The target is a PTS EIIB type-2 domain-containing protein from Bacilli.

Target sequence: MANNKKNILFVCATGIATSTVVAEKTMDFLHENGLDADYVQTNVASLPEYDKNDADLIVATTEVPYETGIPVIRALPLITGIGADKVLDDIKKEIEK

Starting nanobody, numbered sequentially along the chain: QVQLVESGGGLVQAGGSLRLSCAASGFTSSIKSMAWYRQAPGKQRELVAAITRRGRTKYADFVKGRFTISRGNAKNTVYLQMNSLSVEDTAVYYCATLTFKHNSTQERYWGQGTQVTVSS

In silico complex, binder last:
């Protein structure tokens, strides 16, 4: 079954609560804009096991110290609220590509 | 019920070889990758090698071509062939799986570990 949906990795350091908030805000924003994507929530320690064939975008609340071949957007502003609109717009642009 | 069964650890002379095996069972989600990690006394657990469902492999820099991760024909089985072993390779080696479930948190499972001891 072929599917053209984009896939997003939501990444946090160790906790899952912040990546859940980020995922909910991101997916709500995409749906409000008529877009859809699949996602997986994961952590930084698991990233060496990912590469460009696993996802189209990483949305992270922490530094991503590995070169995965997947574009990275820092999304701490979705937690803090400061600069959230720009982050969401950047995410939308990546999903639209 | 998820199970990771490891085997093949033990004592080996420096310069020697050892083959670790791990069989994973009881998963209801697709396994994205299987990996070997190791932890030496006083150090953090570190990736040794990983292999994806489609066969793509990744190795830590310290492996330097000495180890090979491979998949077996049997149900979700992974091997680590370790050649040219040195004392620095002494550690507990852990099999690990990473499952893939869309629109959810990925799940990580660990084996109990198998000791590899390299004598000089």
């Amino acid at each position: 079954m072929a599917n053209n949906k984009k896939n997003i990795l939501f990444v946090c350091a160790t906790g899952i609560a912040t990546s859940t908030v980020v995922a909910e805000k991101t997916m709500d924003f995409l749906h409000e804009n008529g877009l859809d994507a699949d996602y997986v929530q994961t952590n930084v320690a698991s990233l060496p096991e990912y590469d460009k064939n696993d996802a189209d975008l990483i949305v992270a609340t922490t530094e991503v110290p590995y070169e995965t071949g997947i574009p990275v957007i820092r999304a701490l502003p979705l937690i803090t609220g400061i600069g959230a609109d720009k982050v969401l717009d950047d995410i939308k642009k990546e999903i639209e590509k | 019920q998820v199970q990771l069964v490891e085997s093949g650890g033990g004592l080996v002379q420096a310069g020697g070889s050892l083959r670790l095996s791990c069989a994973a069972s009881g998963f209801t989600s697709s396994i994205k990758s299987m990996a070997w990690y190791r932890q030496a006394p006083g150090k953090q657990r570190e990736l040794v090698a990983a292999i994806t469902r489609r066969g793509r492999t990744k190795y830590a820099d310290f492996v330097k071509g000495r180890f090979t991760i491979s998949r077996g024909n049997a149900k979700n089985t992974v091997y680590l062939q370790m050649n040219s072993l040195s004392v620095e390779d002494t550690a507990v080696y852990y099999c690990a799986t990473l499952t893939f479930k869309h629109n959810s948190t990925q799940e990580r499972y660990w084996g109990q570990g198998t000791q590899v001891t390299v004598s000089s």

Every structure and every verdict on binding here comes from a computed prediction, and none from a measurement.

## Step 1: H102Y+N103Y

Q: In the binder's CDR3, H102 rests against target D38, while N103 lies against target Y39 and hydrogen-bonds to its backbone. Is H102Y+N103Y harmful or helpful?

A: Very harmful, by prediction, so the starting design remains the parent sequence. The variant has no reliable placement on the target. Two neighboring tyrosines may be too bulky here, though neither can be blamed alone.

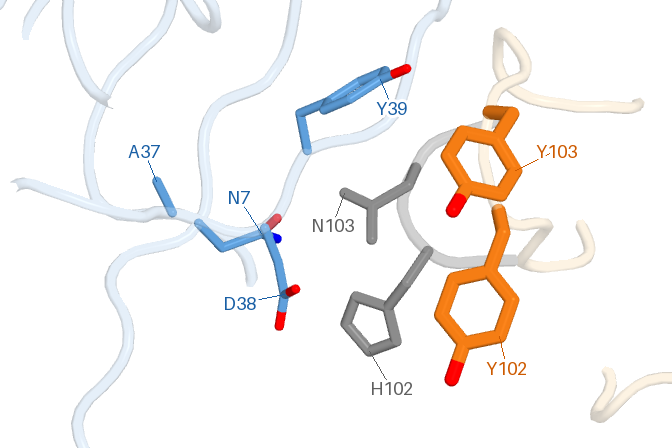
H102Y+N103Y is overlaid on the parent's pose near target N7, A37, D38 and Y39, with old side chains gray, new ones orange and target residues blue. These views use one predicted model apiece and draw its polar contacts as dashes; the text goes by what most predictions agree on, which may be fewer bonds.

## Step 2: S33T

Q: Binder S33, in CDR1, hydrogen-bonds to target E49. Does the S33T variant bind less or more avidly than the parent sequence?

A: Far less avidly, the prediction says, and the change is dropped. No dependable bound structure emerges. Threonine retains a hydroxyl, so its extra methyl group may crowd the site or turn that hydroxyl away from target E49.

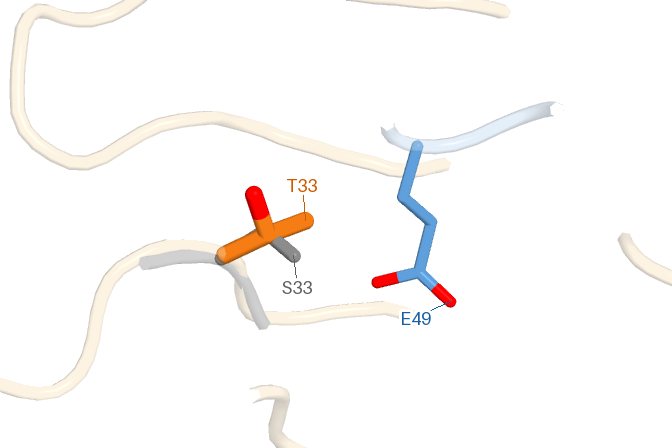
S33T is overlaid on the parent's pose beside target E49.

## Step 3: T52Y

Q: Binder T52, in CDR2, has no consistent contact with the target. Would you keep the T52Y variant or drop it?

A: Drop it; predicted binding suffers badly. The binder's position becomes uncertain. A residue without contacts can still have little space around it, and a tyrosine ring probably needs more than is available.

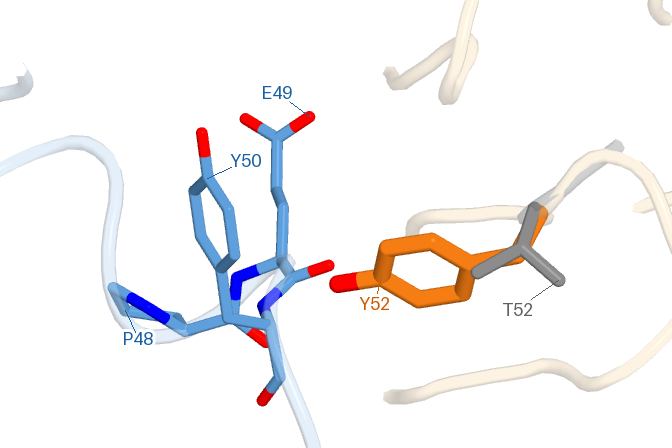
T52Y is overlaid on the parent's pose near target P48, E49 and Y50.

## Step 4: S104G+Q106S+R108Y

Q: In CDR3, binder S104 and Q106 pair backbone to backbone with target Q41. Q106 also touches target V40 and hydrogen-bonds to T42, while binder R108 forms a salt bridge with target E49. Is S104G+Q106S+R108Y harmful or helpful?

A: Harmful, apparently: computed binding falls, and the parent sequence stays. The new contacts cannot be read reliably. Losing arginine's charge is a plausible cause, and glycine may loosen the loop, but these effects are not separated.

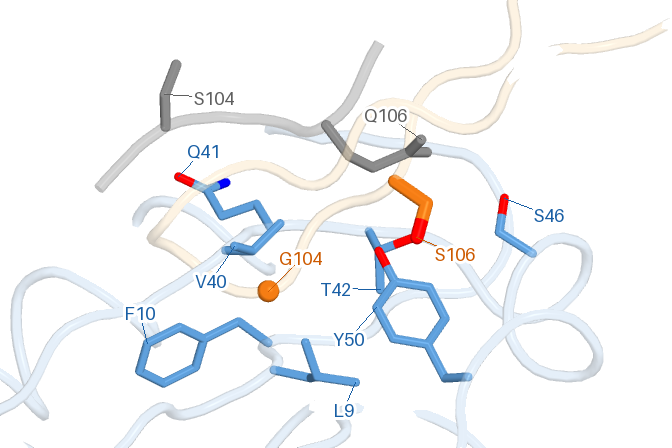
S104G and Q106S are overlaid on the parent's pose near target V40, Q41, T42, S46 and Y50.

## Step 5: F100Y+H102R+Q106S

Q: Binder F100 leans on target V40, binder H102 on target D38, and binder Q106 contacts target V40, Q41 and T42. Does F100Y+H102R+Q106S bind less or more avidly than the parent sequence?

A: Far more avidly, as modelled, and it becomes the parent sequence. Y100 still meets target V40, and R102 adds a salt bridge to target D38. S106 keeps the backbone bond to target Q41 and trades the V40 and T42 contacts for a hydrogen bond to target Y50. The new charge pair is an appealing explanation, but the gain belongs to the group.

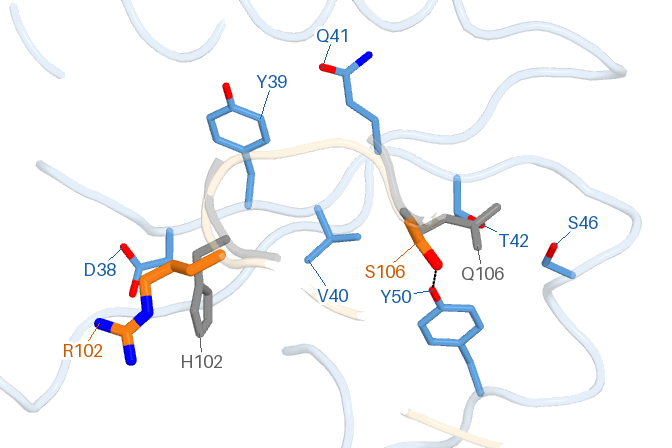
H102R and Q106S are shown with target D38 through T42, S46 and Y50.

## Step 6: T105N

Q: Binder T105, in CDR3, now sits against target I16 and Q41. Would you keep T105N or drop it?

A: Drop it; binding is expected to suffer. N105 only grazes those residues. Threonine's branched, partly nonpolar side chain probably fits this patch better than a polar amide does.

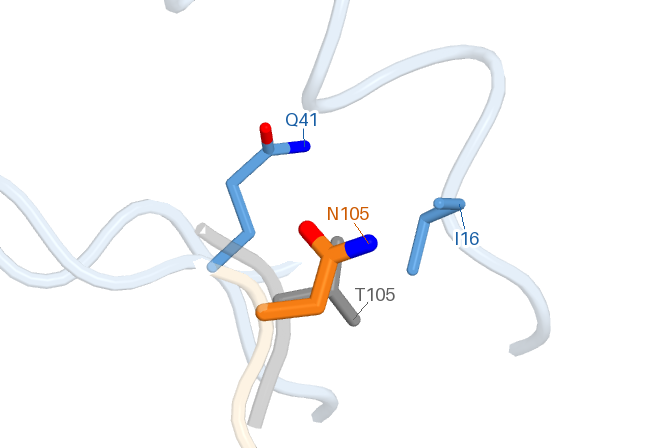
T105N is shown with target I16 and Q41.

## Step 7: R54S

Q: Binder R54, in CDR2, makes no lasting contact with the target. Is R54S harmful or helpful?

A: Harmful, according to the prediction, so the parent sequence is unchanged. S54 finds no steady partner either, and the contacts do not explain the loss.

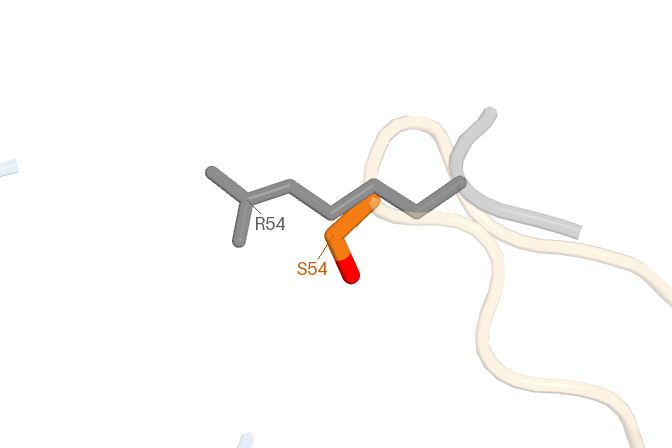
R54S is shown with no target residue near enough to draw.

## Step 8: R102H+S104Y

Q: Binder R102 forms a salt bridge with target D38, and binder S104 pairs with the backbone of target Q41. Does R102H+S104Y bind less or more avidly than the parent sequence?

A: Far less avidly, by prediction, and it is set aside. No trustworthy complex emerges. Mostly neutral histidine is probably a poor substitute in the salt bridge, and tyrosine may disturb the backbone pairing.

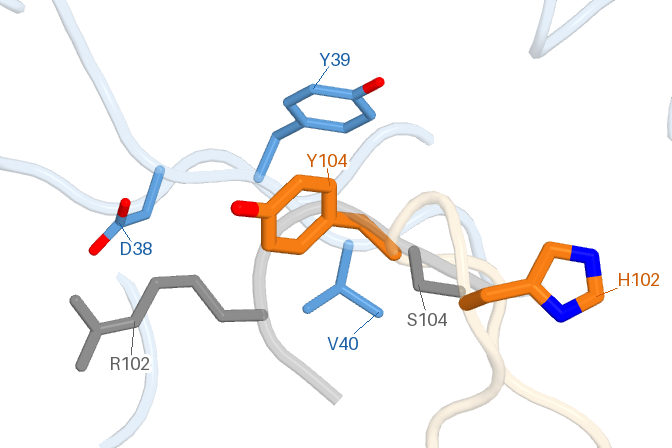
R102H+S104Y is shown with target D38, Y39 and V40.

## Step 9: R108T

Q: Binder R108, late in CDR3, pairs its positive charge with target E49. Would you keep R108T or drop it?

A: Drop it; predicted binding falls sharply. The binder can no longer be placed with confidence. Threonine is short and uncharged, so this lone change suggests that the salt bridge is an important anchor.

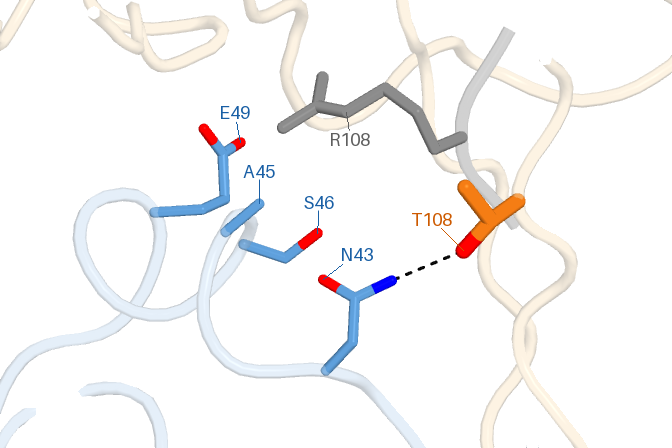
R108T is shown with target N43, A45, S46 and E49.

## Step 10: T99E+S104R+T105P

Q: In the binder's CDR3, T99 has no regular target partner, S104 bonds to the backbone of target Q41, and T105 touches target I16 and Q41. Is T99E+S104R+T105P harmful or helpful?

A: Very harmful in the calculation, and none of it is kept. The bound arrangement is uncertain. Proline restricts the backbone and could distort the paired stretch, although either new charge might also contribute.

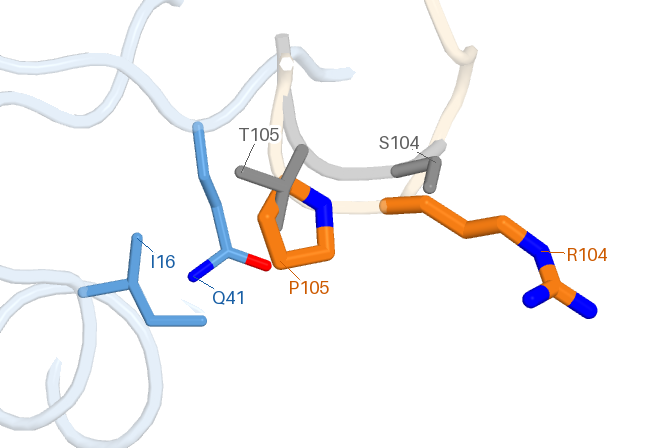
S104R and T105P are shown with target I16 and Q41.

## Step 11: R54S+S106Q

Q: Binder R54 still lacks a steady partner, while binder S106 hydrogen-bonds to target Y50 and the Q41 backbone. Does R54S+S106Q bind less or more avidly than the parent sequence?

A: More avidly, as predicted, and both changes carry forward. Q106 keeps serine's bonds and also hydrogen-bonds to target T42 and S46. Binder S54 and T52 now hydrogen-bond to target D51, and binder S33 settles against target E49, while binder K32 loses its contacts with target E49, Y50 and D54. Since R54S alone is unfavorable in step 7, glutamine's longer reach probably makes the difference.

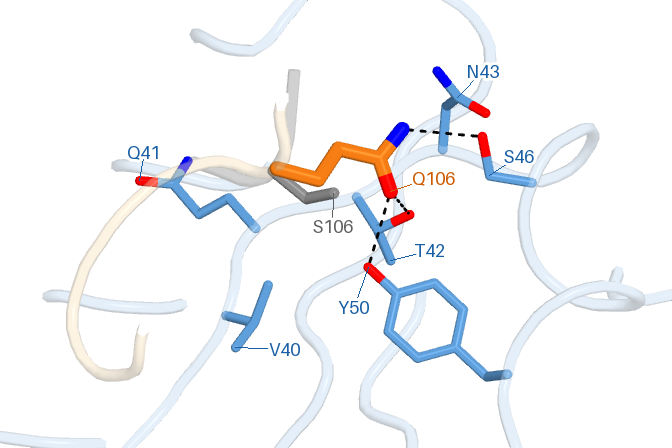
S106Q is shown with target V40 through N43, S46 and Y50.

## Step 12: K58Y

Q: Binder K58, in CDR2, lies against target P48. Would you keep K58Y or drop it?

A: Keep it; predicted binding improves, giving a new parent sequence. Y58 retains the contact with target P48 and adds one with target Y66. An aromatic ring likely offers these two rings a broader, firmer surface than flexible lysine can.

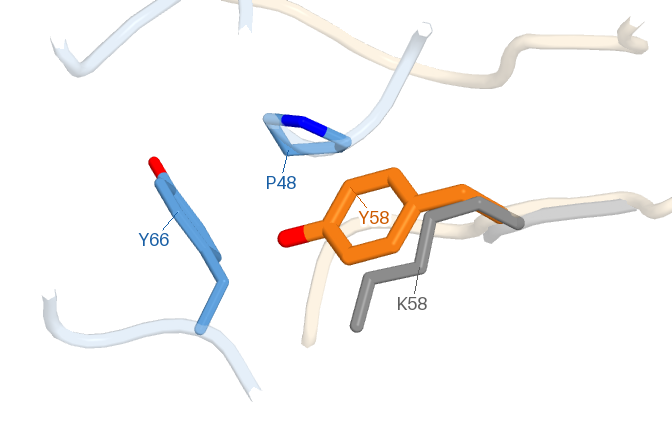
K58Y is shown with target P48 and Y66.

## Step 13: A35I+Y58W+T105K

Q: Binder A35, in CDR1, just brushes target E49. Binder Y58 rests on target P48 and Y66, and binder T105 on target Q41. Is A35I+Y58W+T105K harmful or helpful?

A: Very harmful, the prediction suggests, so the parent sequence stands. The variant gives no reliable view of its contacts. All three side chains grow, making crowding plausible, but its location is unresolved.

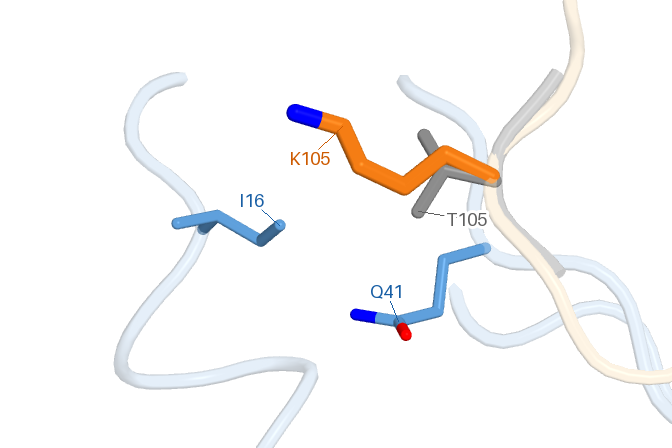
T105K is shown with target I16 and Q41.

## Step 14: N103G+Q106A

Q: Binder N103 touches and hydrogen-bonds to target D38 and Y39, and binder Q106 bonds to target Q41, T42, S46 and Y50. Does N103G+Q106A bind less or more avidly than the parent sequence?

A: Less avidly, as computed, and it is not kept. At these positions, only the backbone pairing with target Y39 and Q41 survives. This suggests that one or both amide side chains add something the backbone cannot supply.

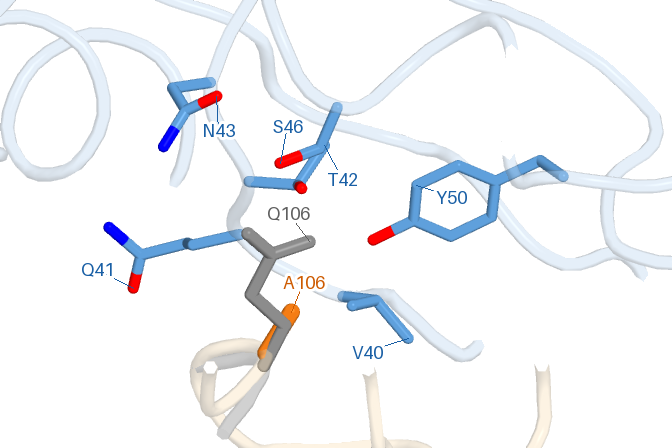
Q106A is shown with target V40 through N43, S46 and Y50.

## Step 15: N103W

Q: Binder N103 lies along target D38 and Y39, with its side chain bonded to the Y39 backbone. Would you keep N103W or drop it?

A: Drop it; modelled binding suffers greatly. W103 keeps most contacts but loses that side-chain bond. Neighboring binder R102 loses its hold on target N7 and the K5 backbone, and sits near the positive charge of target K5. The large ring may push the arginine into a repulsive position.

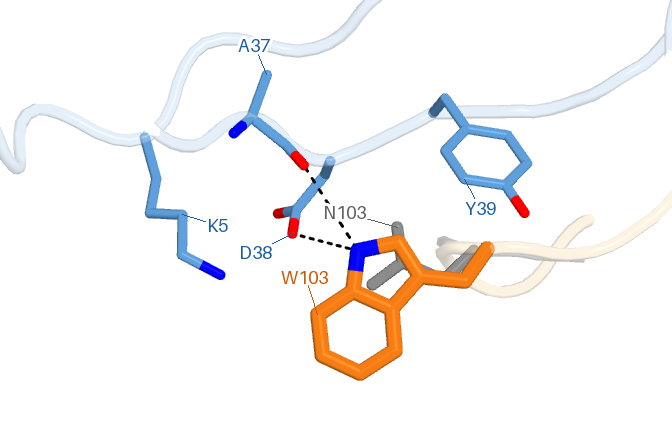
N103W is shown with target K5, A37, D38 and Y39.

## Step 16: K101W+R102I

Q: In CDR3, binder K101 only skims target Y39 and V40. Binder R102 contacts target K5 and N7 and forms the salt bridge with D38. Is K101W+R102I harmful or helpful?

A: Very harmful, by prediction, and the pair is discarded. W101 remains marginal. I102 touches only target D38, without a salt bridge, and binder N103 no longer nestles against that residue. Putting a hydrocarbon where a positive charge meets an acid probably costs binding, though tryptophan may share the blame.

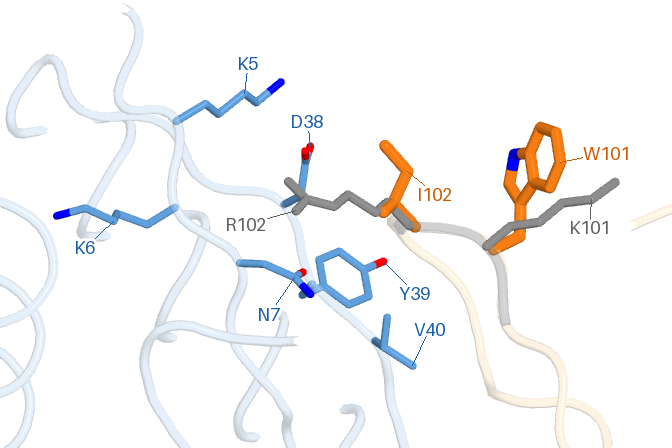
K101W+R102I is shown with target K5 through N7 and D38 through V40.

## Step 17: S54I+L98D+S104I

Q: Binder S54 hydrogen-bonds to target D51. In CDR3, binder L98 presses on target Y50, and binder S104 pairs with the backbone of target Q41. Does S54I+L98D+S104I bind less or more avidly than the parent sequence?

A: Far less avidly, the calculation indicates, and it is dropped. No clear binding mode emerges. I54 lacks serine's hydroxyl, and D98 brings a negative charge toward an acidic surface. Either could matter, as could extra bulk at binder position 104.

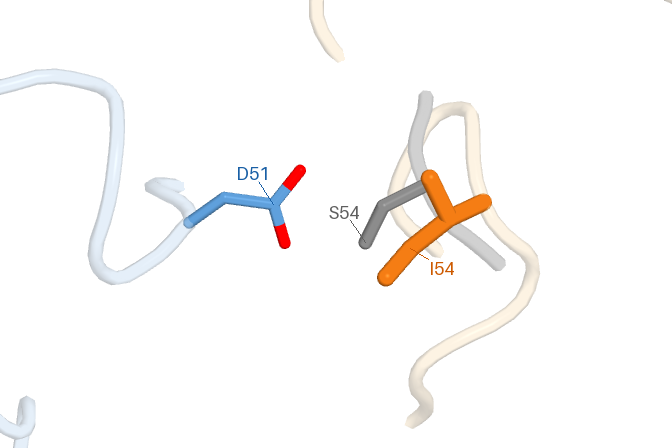
S54I is overlaid on the parent's pose beside target D51.

## Step 18: T52I

Q: Binder T52 now touches target E49 and D51 and hydrogen-bonds to the latter. Would you keep T52I or drop it?

A: Either way; predicted binding hardly shifts, and the parent sequence stays. I52 touches only target E49, and binder S54 loses a hydrogen bond to target D51. Meanwhile, binder K32 regains its contacts with target E49 and Y50 and its salt bridge with target D54. These gains and losses may roughly cancel.

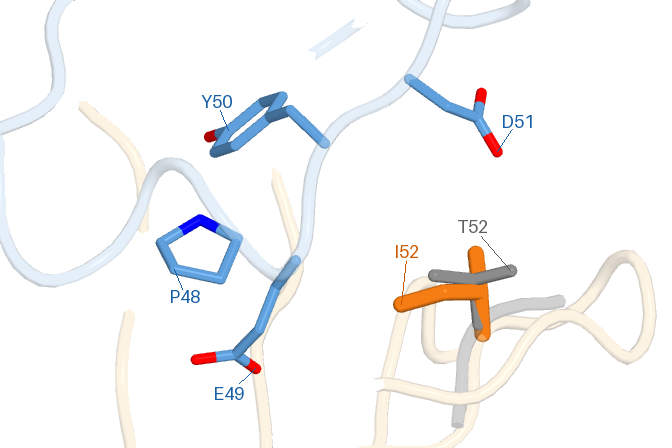
T52I is shown with target P48, E49, Y50 and D51.

## What the target favors

The best design overall comes from step 12. It differs from the start by R54S+K58Y+F100Y+H102R and is predicted to bind far better.

Final sequence: QVQLVESGGGLVQAGGSLRLSCAASGFTSSIKSMAWYRQAPGKQRELVAAITRSGRTYYADFVKGRFTISRGNAKNTVYLQMNSLSVEDTAVYYCATLTYKRNSTQERYWGQGTQVTVSS

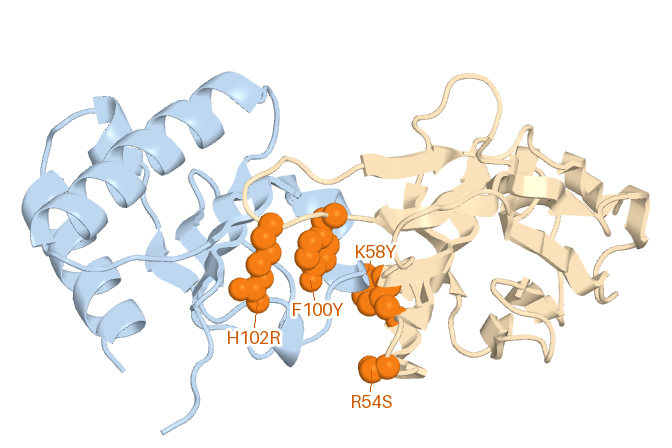
The final complex shows the target in pale blue and the binder in pale orange, with side chains that differ from the start as orange spheres.

The predictions favor a CDR3 that runs along the target strand from D38 to T42, pairing its backbone through binder positions 103, 104 and 106. Around this pairing, they favor a positive R102 facing target D38, a compact amide at 103, threonine at 105, and a glutamine at 106 long enough to reach target T42, S46 and Y50. Binder L98 and Y100 supply nonpolar surface against target Y50, and Y100 also meets target V40 and hydrogen-bonds to target D54, although its benefit is never isolated.

The target's acidic E49 and D51 call for positive charges and hydroxyls. Binder R108, S33 and framework Y37 serve the first, while binder R56, T52 and S54 serve the second. Nearby, tyrosine at binder position 58 suits target P48 and Y66.

The predictions argue most clearly against shortening and neutralizing binder R108, enlarging S33 even to threonine, or placing a large aromatic ring at 52 or 103, although isoleucine is tolerated at 52. Variants that replace binder R102 or S104 also fare worse, always alongside other changes, so keeping both is the cautious choice.